# Substitutions in a Nanobody Against an SRPBCC Family Protein

The target is an SRPBCC family protein from Acidimicrobiia bacterium.

Target sequence, numbered from its first residue: MRVKLEVEVESDVAPELIRQALLDFSDRRPEIWPQLDPETYQVHWVDETSAEVTEGSPLPKVWSREHYDWSQPSTITWTAVESNFCTPGSHVSMDIAPNGAGGSRVAVTWDRTAANLRGRINLAVIRLGGNRLLSWATRKSLSDVAKAYAEHSP

Starting nanobody sequence, also numbered straight through from its first residue: QVQLVESGGGVVQTGDSLMLSCTVSGHTLSELQAGWFRQTPRKQREFVAAIFRTLPSPIYGNSVKGRFTVSRDNAKNMVYLRMNSLKPEDTAVYFCAVAPPGGRFSVVNDDPDYWGQGTQVTVSS

Here is the predicted structure of the unmutated complex.
Amino acid sequence: MRVKLEVEVESDVAPELIRQALLDFSDRRPEIWPQLDPETYQVHWVDETSAEVTEGSPLPKVWSREHYDWSQPSTITWTAVESNFCTPGSHVSMDIAPNGAGGSRVAVTWDRTAANLRGRINLAVIRLGGNRLLSWATRKSLSDVAKAYAEHSP
Amino acid sequence: QVQLVESGGGVVQTGDSLMLSCTVSGHTLSELQAGWFRQTPRKQREFVAAIFRTLPSPIYGNSVKGRFTVSRDNAKNMVYLRMNSLKPEDTAVYFCAVAPPGGRFSVVNDDPDYWGQGTQVTVSS
């Protein structure tokens, strides 16, 4: 079972802040992205334009070891290397561009293939929600990012 | 030819603070990934902390987060490790390490391109 969704959203969050949040692999990452399970989160390595981290959620309990790549200036991609729900090569990408009003236009490709029953159940829920769910979740996540940085900004 | 020289090690008591320094020569520190590892005689080298050129925040090993702070001074070409609330388990030889642009700096059990000679930190009960 493969689910591929493509959406484009407008956000008031500046492109550089979205990029900063996506690439913040510090211990604060689960605070910036509230859906992340801090018990699962682990950084394995980082180089100039890529990193490998394990990320997951507590309910449902899913995790994926992701290869992040930011070698392209406006695009950040993360690809599953190992997971308890999706096959290796499953990936998400964000293309982040200025929208001319101080915010961003964000194009998201969500492309994962179920590896097992856990994955089929998880992906079926995501397929049912479709592009509307992905768009809503993306906007909410970016709003939460802006809120997290505003609370810690001097 | 990159060279790294650590300093600031010594013998301290449980609960003490200590600051390690690393002088980097032969390359501009601001273009490097830099950090600290530690080694005990019977264990593999353990990641402690690192600063990455392209990331907004440092990364810490689980055993030291909240207690240790890594920083750098690019004008002086120096990397620092502030160690607070030291425990006997922190006793180790501490190594400064760097990876050049395009080089991988592993957070788990890999070797960066360049290492210092190490400095001993001993924490007494």

Every structure and every binding outcome reported here was computed; none was measured.

1. R53E was tried in CDR2; binding to the target dropped, per the model. In the starting design, R53 formed a salt bridge with target residue E48. The replacement side chain could not be placed with confidence, so its new contacts are unknown. The substitution exchanged a positive charge for a negative one beside an acidic target residue, and repulsion from E48 probably contributed to the loss. The starting design remained the working design.

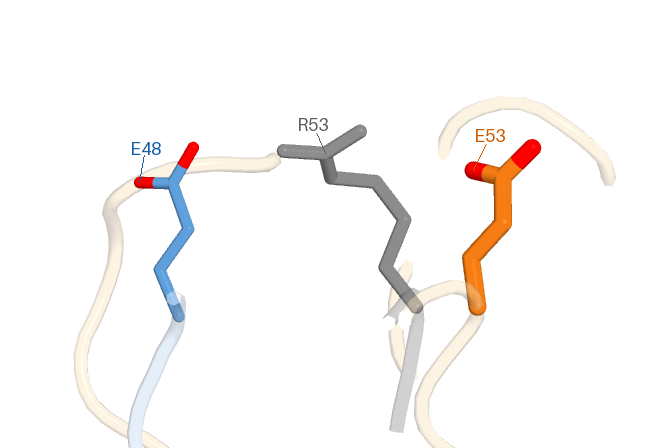
Close-up of R53E near target residue E48, with the old side chain in gray, the new one in orange and the target in blue. Throughout, dashed lines are the polar contacts of just the one model drawn; the discussion ignores those that don't recur across predictions.

2. With Q33N/S57K/I59Y in place, the binder was predicted to underperform the working design. Q33, in CDR1, had made only glancing contact with target residues D47 and E48, and S57, in CDR2, had done the same with D24 and S26. I59, also in CDR2, had been the most engaged of the three, resting against F25 and V43. None of the new side chains was placed reliably. The tyrosine may have suited the nonpolar F25 and V43 less well than isoleucine, but the three changes came together and none can be singled out. The mutant was set aside.

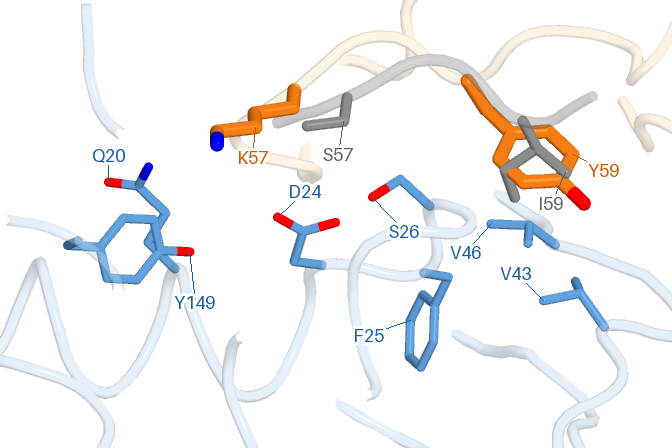
Close-up of I59Y and S57K, with target residues including D24, F25, S26 and V43.

3. P56E, in CDR2, appeared to impair binding to the target. P56 had been in contact with target residues Q20, L23 and D24, a mixed patch with an acidic member. No dependable position was found for the glutamate. Its negative charge was probably unwelcome near D24, and it gave up the nonpolar surface that proline had offered to L23. Proline stayed in the working design.

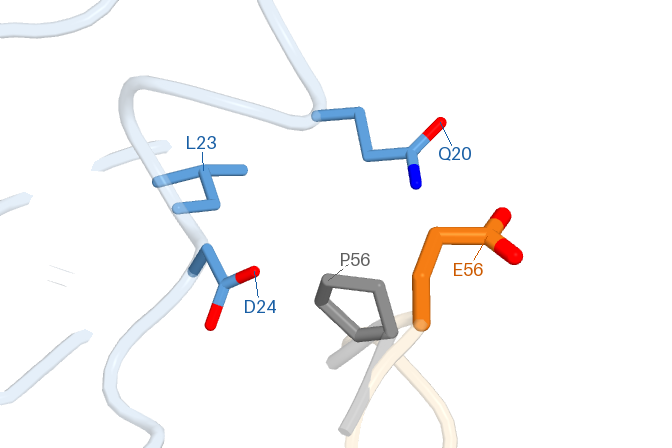
Close-up of P56E, with target residues Q20, L23 and D24.

4. P112L was tried near the end of CDR3; binding to the target rose, per the model. Neither the proline nor the leucine had a steady contact with the target. Elsewhere in the loop, R104 lost its salt bridge with target residue D47, and V107 no longer rested against W45. Those are losses, so the contacts do not explain the predicted gain. An indirect effect through the loop is possible, but nothing here demonstrates it. P112L was carried forward into the working design.

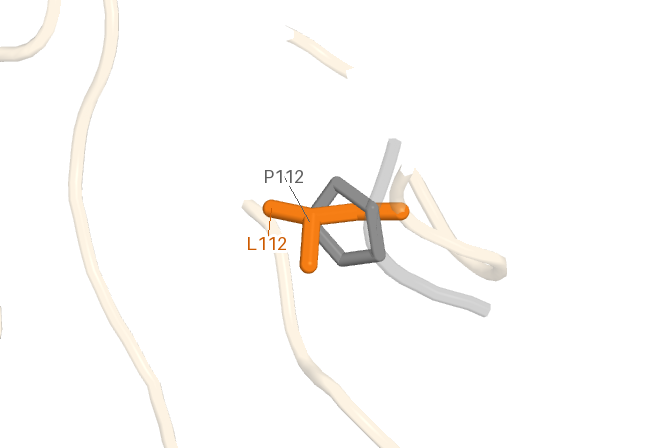
Close-up of P112L, where no target residue is close enough to be drawn.

5. With P56L in place, the binder was predicted to underperform the working design. The leucine lay against target residues L23, V46 and W70, where proline had met Q20, L23 and D24. At the same time its neighbor L55 lost contact with L23, F25 and V46. The larger side chain at 56 therefore seems to have taken over surface that L55 was already using, rather than adding to it. P56 was kept.

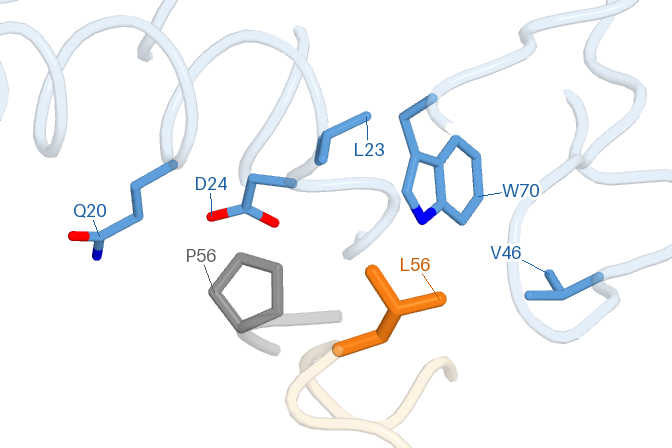
Close-up of P56L, with target residues Q20, L23, D24, V46 and W70.

6. F52M/I59W/V107N appeared to impair binding to the target. In CDR2, M52 kept the contact with target residue V46 that F52 had made, while W59 gave up F25 and spread over V43, H44, W45 and V46. In CDR3, V107 had rested against V43 and H44 and formed a backbone hydrogen bond with H44. N107 only grazed that stretch and lost the bond, and nearby V108 lost its contact with H44. The polar asparagine was probably a poor match for V43, though the mutant does not separate its effect from the other two. The working design was unchanged.

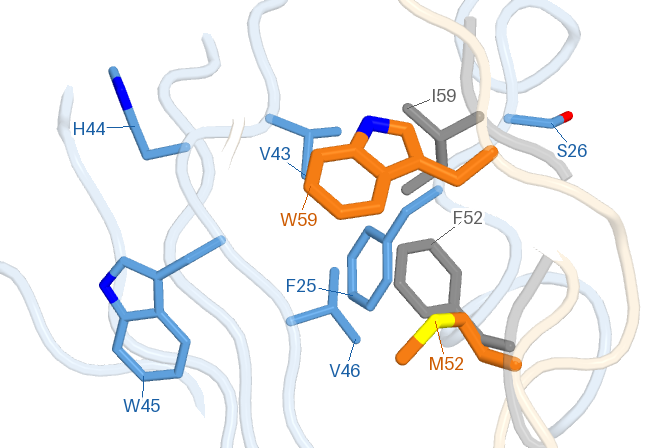
Close-up of I59W and F52M, with target residues including F25, V43, H44, W45 and V46.

7. V107L was tried in CDR3; binding to the target rose by a large margin, per the model. The leucine kept valine's contacts with target residues V43 and H44, kept the backbone hydrogen bond with H44, and also reached W45. The only listed loss was the contact between L55 and L23. Leucine's larger nonpolar side chain probably covered this hydrophobic stretch better than valine did. V107L joined P112L in the working design.

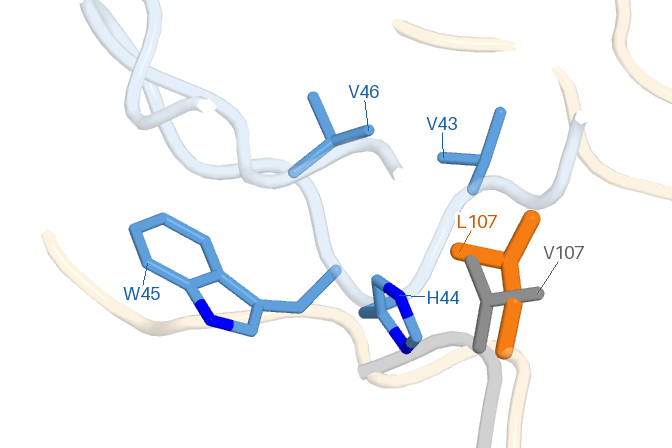
Close-up of V107L, with target residues V43, H44, W45 and V46.

8. With S106G in place, the binder was predicted to underperform the working design. S106 sits in CDR3 next to L107. Both the serine and the glycine made no more than slight contact with target residues H44 and W45, and no other contact was recorded as changed. The contacts therefore do not explain the decline. The serine was retained.

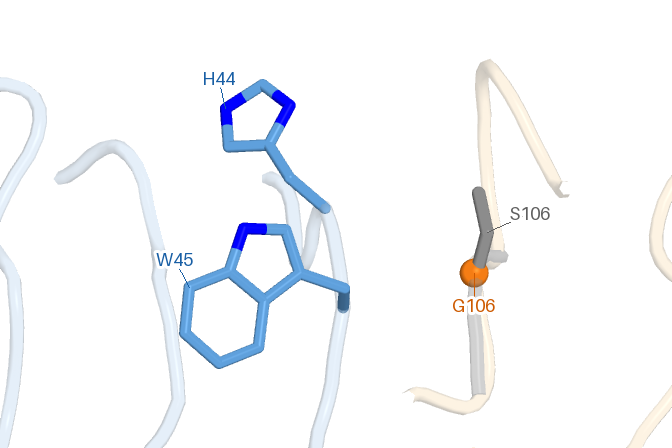
Close-up of S106G, with target residues H44 and W45.

9. F105M, in CDR3, appeared to impair binding to the target severely. Residue 105 was held to target residue V46 by a backbone hydrogen bond, which survived the substitution. R104 even regained its salt bridge with D47, but L107 lost its contact with W45. That lost contact may be part of the cost. The kept bond shows that the backbone link alone was not enough, and that the side chain at 105 mattered in the model. F105 stayed.

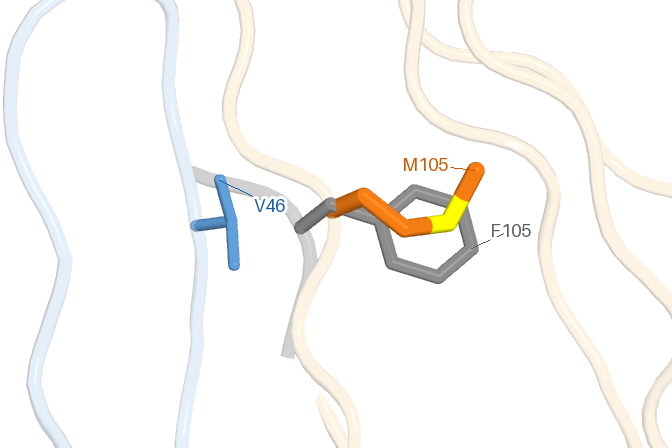
Close-up of F105M, with target residue V46.

10. I59Y was tried on its own in CDR2; binding to the target dropped sharply, per the model. I59 had rested against target residues F25 and V43. Y59 kept V43 but exchanged F25 for S26 and D27. L55 regained contact with L23, while L107 lost W45. A larger side chain with a polar hydroxyl was probably a weaker match for this nonpolar site than isoleucine. The mutant was not adopted.

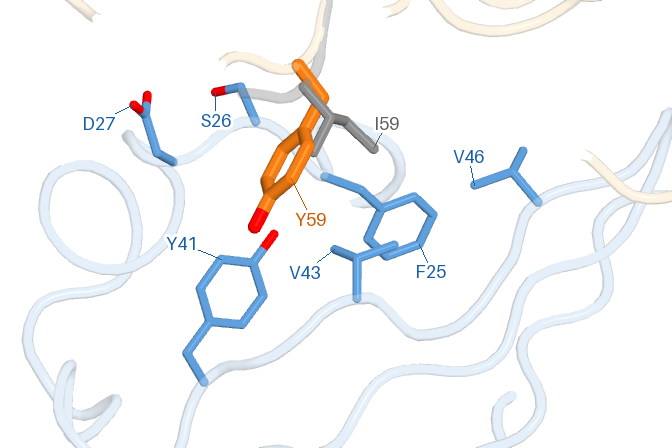
Close-up of I59Y, with target residues including F25, S26, D27 and V43.

11. With R104M in place, the binder was predicted to underperform the working design by a wide margin. R104, in CDR3, lay against target residue W45, with the acidic D47 close by. The methionine could not be positioned with confidence. It is nonpolar and uncharged, so the likeliest loss is arginine's positive charge in a region that includes D47. The arginine was retained.

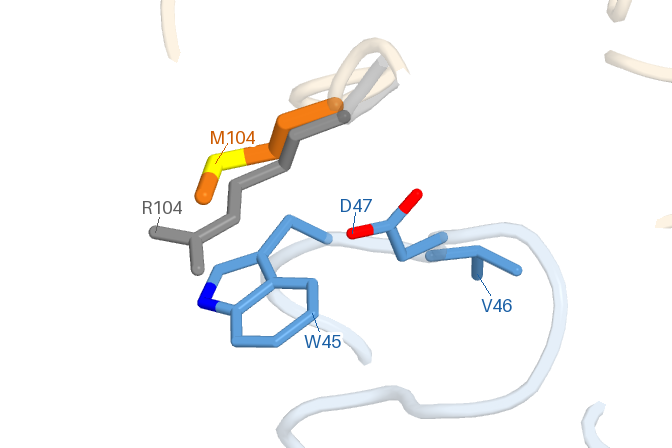
Close-up of R104M, with target residues W45, V46 and D47.

12. L55F, in CDR2, appeared to impair binding to the target severely. L55 had been in contact with target residues F25, V46 and W70; the phenylalanine had no steady contact at all. The disturbance spread to both neighbors: T54 lost its side-chain hydrogen bond to the backbone of E48, and P56 lost Q20 and L23. The bulkier aromatic ring probably did not fit the space that leucine had filled. L55 was kept.

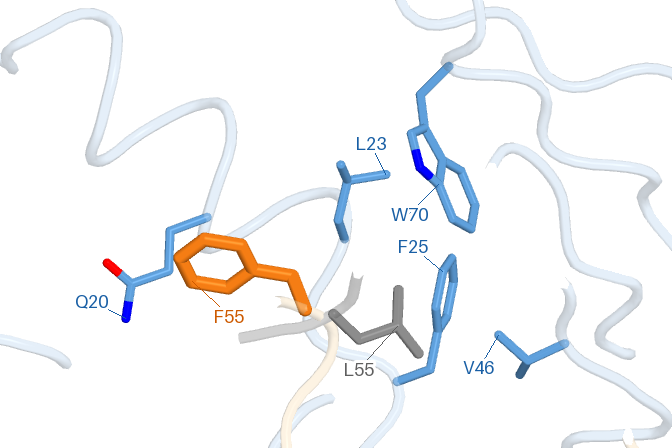
Close-up of L55F, with target residues Q20, L23, F25, V46 and W70.

13. R104P was tried in CDR3; binding to the target dropped sharply, per the model. The arginine's contact with target residue W45 was again at stake, and again the replacement had no trustworthy position. Proline, like methionine before it, lacks arginine's length and positive charge, which fits the similar result for both. R104 remained in the working design.

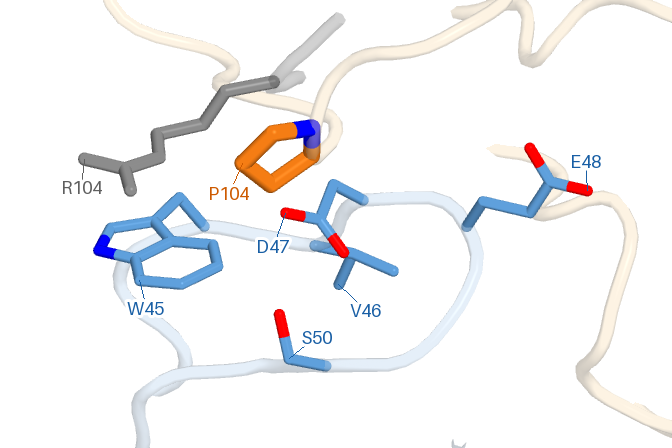
Close-up of R104P, laid onto the earlier design's pose, with target residues W45, V46, D47, E48 and S50.

14. With Q33N/P56V/S57N in place, the binder was predicted to match the working design. N33 touched target residues V46 and D47 only lightly. V56 kept Q20 but lost L23 and D24. S57 had a hydrogen bond to D24 in the working design; N57 preserved it and also lay against D24. The added contact at 57 may have offset the losses at 56, but the combined mutant cannot confirm that. None of the three substitutions was carried forward.

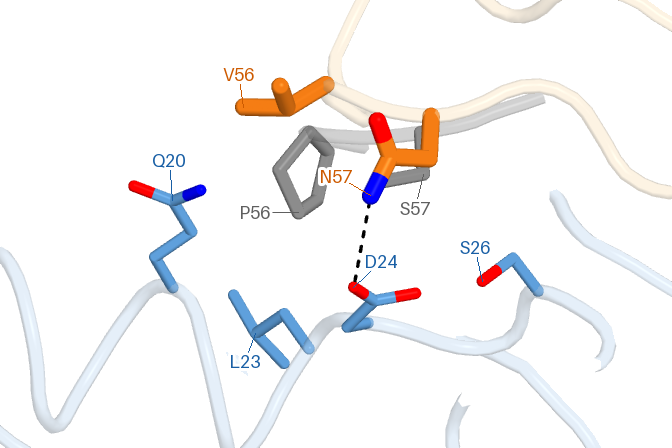
Close-up of P56V and S57N, with target residues Q20, L23, D24 and S26.

15. Q33N/T54A/S57N appeared to improve binding to the target. N33 and N57 made the same contacts as in the previous mutant, but P56 was left in place and residue 54 changed instead. T54 had made a side-chain hydrogen bond to the backbone of target residue E48 and rested against E48; A54 gave up both and lay against W70. The small, nonpolar alanine may have suited that aromatic surface. The credit still cannot be divided among the three, which all entered the working design.

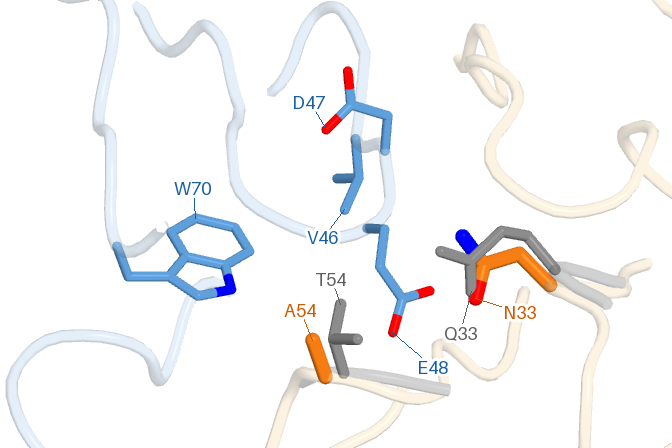
Close-up of T54A and Q33N, with target residues V46, D47, E48 and W70.

16. R53N/F105Y/V108L was tried; binding to the target dropped sharply, per the model. R53 had its salt bridge with target residue E48, F105 its backbone hydrogen bond with V46, and V108, in CDR3, its contacts with Q42 and H44. No replacement was placed reliably. Losing the positive charge opposite E48 probably hurt, as it may have in R53E, but the share of each substitution is unknown. All three original residues stayed.

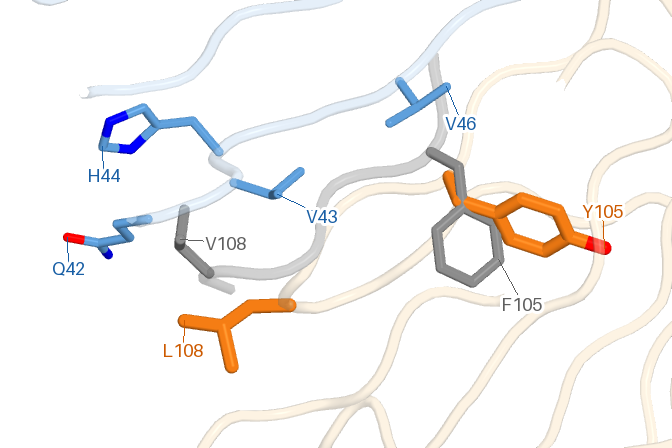
Close-up of F105Y and V108L, with target residues Q42, V43, H44 and V46.

17. With P56E/S106L/L107R in place, the binder was predicted to underperform the working design by a wide margin. The mutant altered P56, which touched target residues Q20, L23 and D24; S106, which met H44 and W45 only slightly; and L107, which covered V43, H44 and W45. None of the new side chains had a dependable position. A charged arginine was probably unsuited to the hydrophobic surface that L107 had covered, though the result belongs to the whole set. The working design was unchanged.

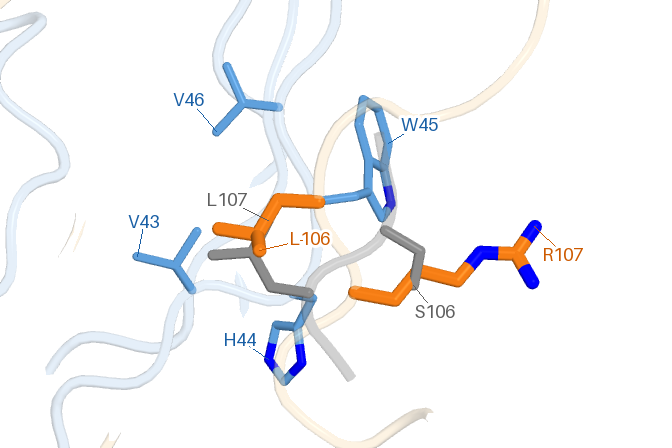
Close-up of L107R and S106L, with target residues V43, H44, W45 and V46.

18. N57K, in CDR2, appeared to impair binding to the target. N57 had both a hydrogen bond to and close contact with target residue D24. The lysine kept the contact but lost the bond, and P56 lost its own contact with D24. The new positive charge also lay close to target residue R28, and repulsion between the two probably outweighed any attraction to D24. Asparagine was retained.

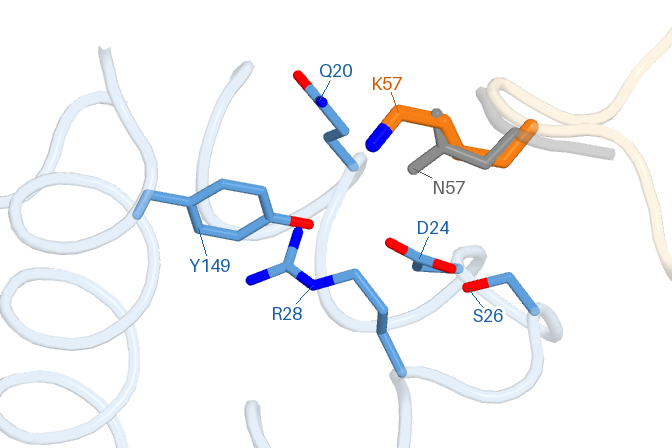
Close-up of N57K, with target residues including D24, S26 and R28.

The best design overall was therefore the one reached with Q33N/T54A/S57N, which also carried P112L and V107L. It was predicted to bind far better than the starting design, and its modelled interface was confident.

Final design sequence: QVQLVESGGGVVQTGDSLMLSCTVSGHTLSELNAGWFRQTPRKQREFVAAIFRALPNPIYGNSVKGRFTVSRDNAKNMVYLRMNSLKPEDTAVYFCAVAPPGGRFSLVNDDLDYWGQGTQVTVSS

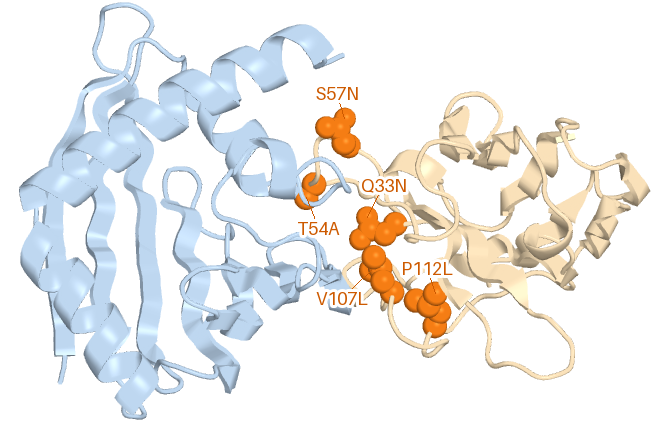
The whole final complex, with the target in pale blue, the binder in pale orange and the side chains that differ from the start as orange spheres.

## What this target wants from a binder

The predictions favored a binder that covered a hydrophobic strand, V43 to V46, together with F25, L23 and W70, and that answered the acidic residues around it.

In CDR3, position 107 called for a sizeable nonpolar side chain: leucine was predicted to be far better than valine, while asparagine and arginine appeared only in weaker combinations. F105 was best left alone, since methionine was costly even with the backbone bond intact. R104 was best kept as arginine, as neither methionine nor proline replaced it. S106G was also unfavorable, and P112L was favorable, both for reasons the contacts do not show.

In CDR2, L55 and I59 needed to remain medium-sized and nonpolar; phenylalanine at 55 and tyrosine at 59 were each strongly unfavorable. P56 tolerated neither glutamate nor leucine, although valine was neutral within a combination. R53 favored a positive charge facing E48. Asparagine at 57 and alanine at 54 belonged to a favorable set, but neither was tested alone.

The predictions advise against negative charge near D24 and E48, positive charge near R28, and extra bulk where leucine or isoleucine already fits.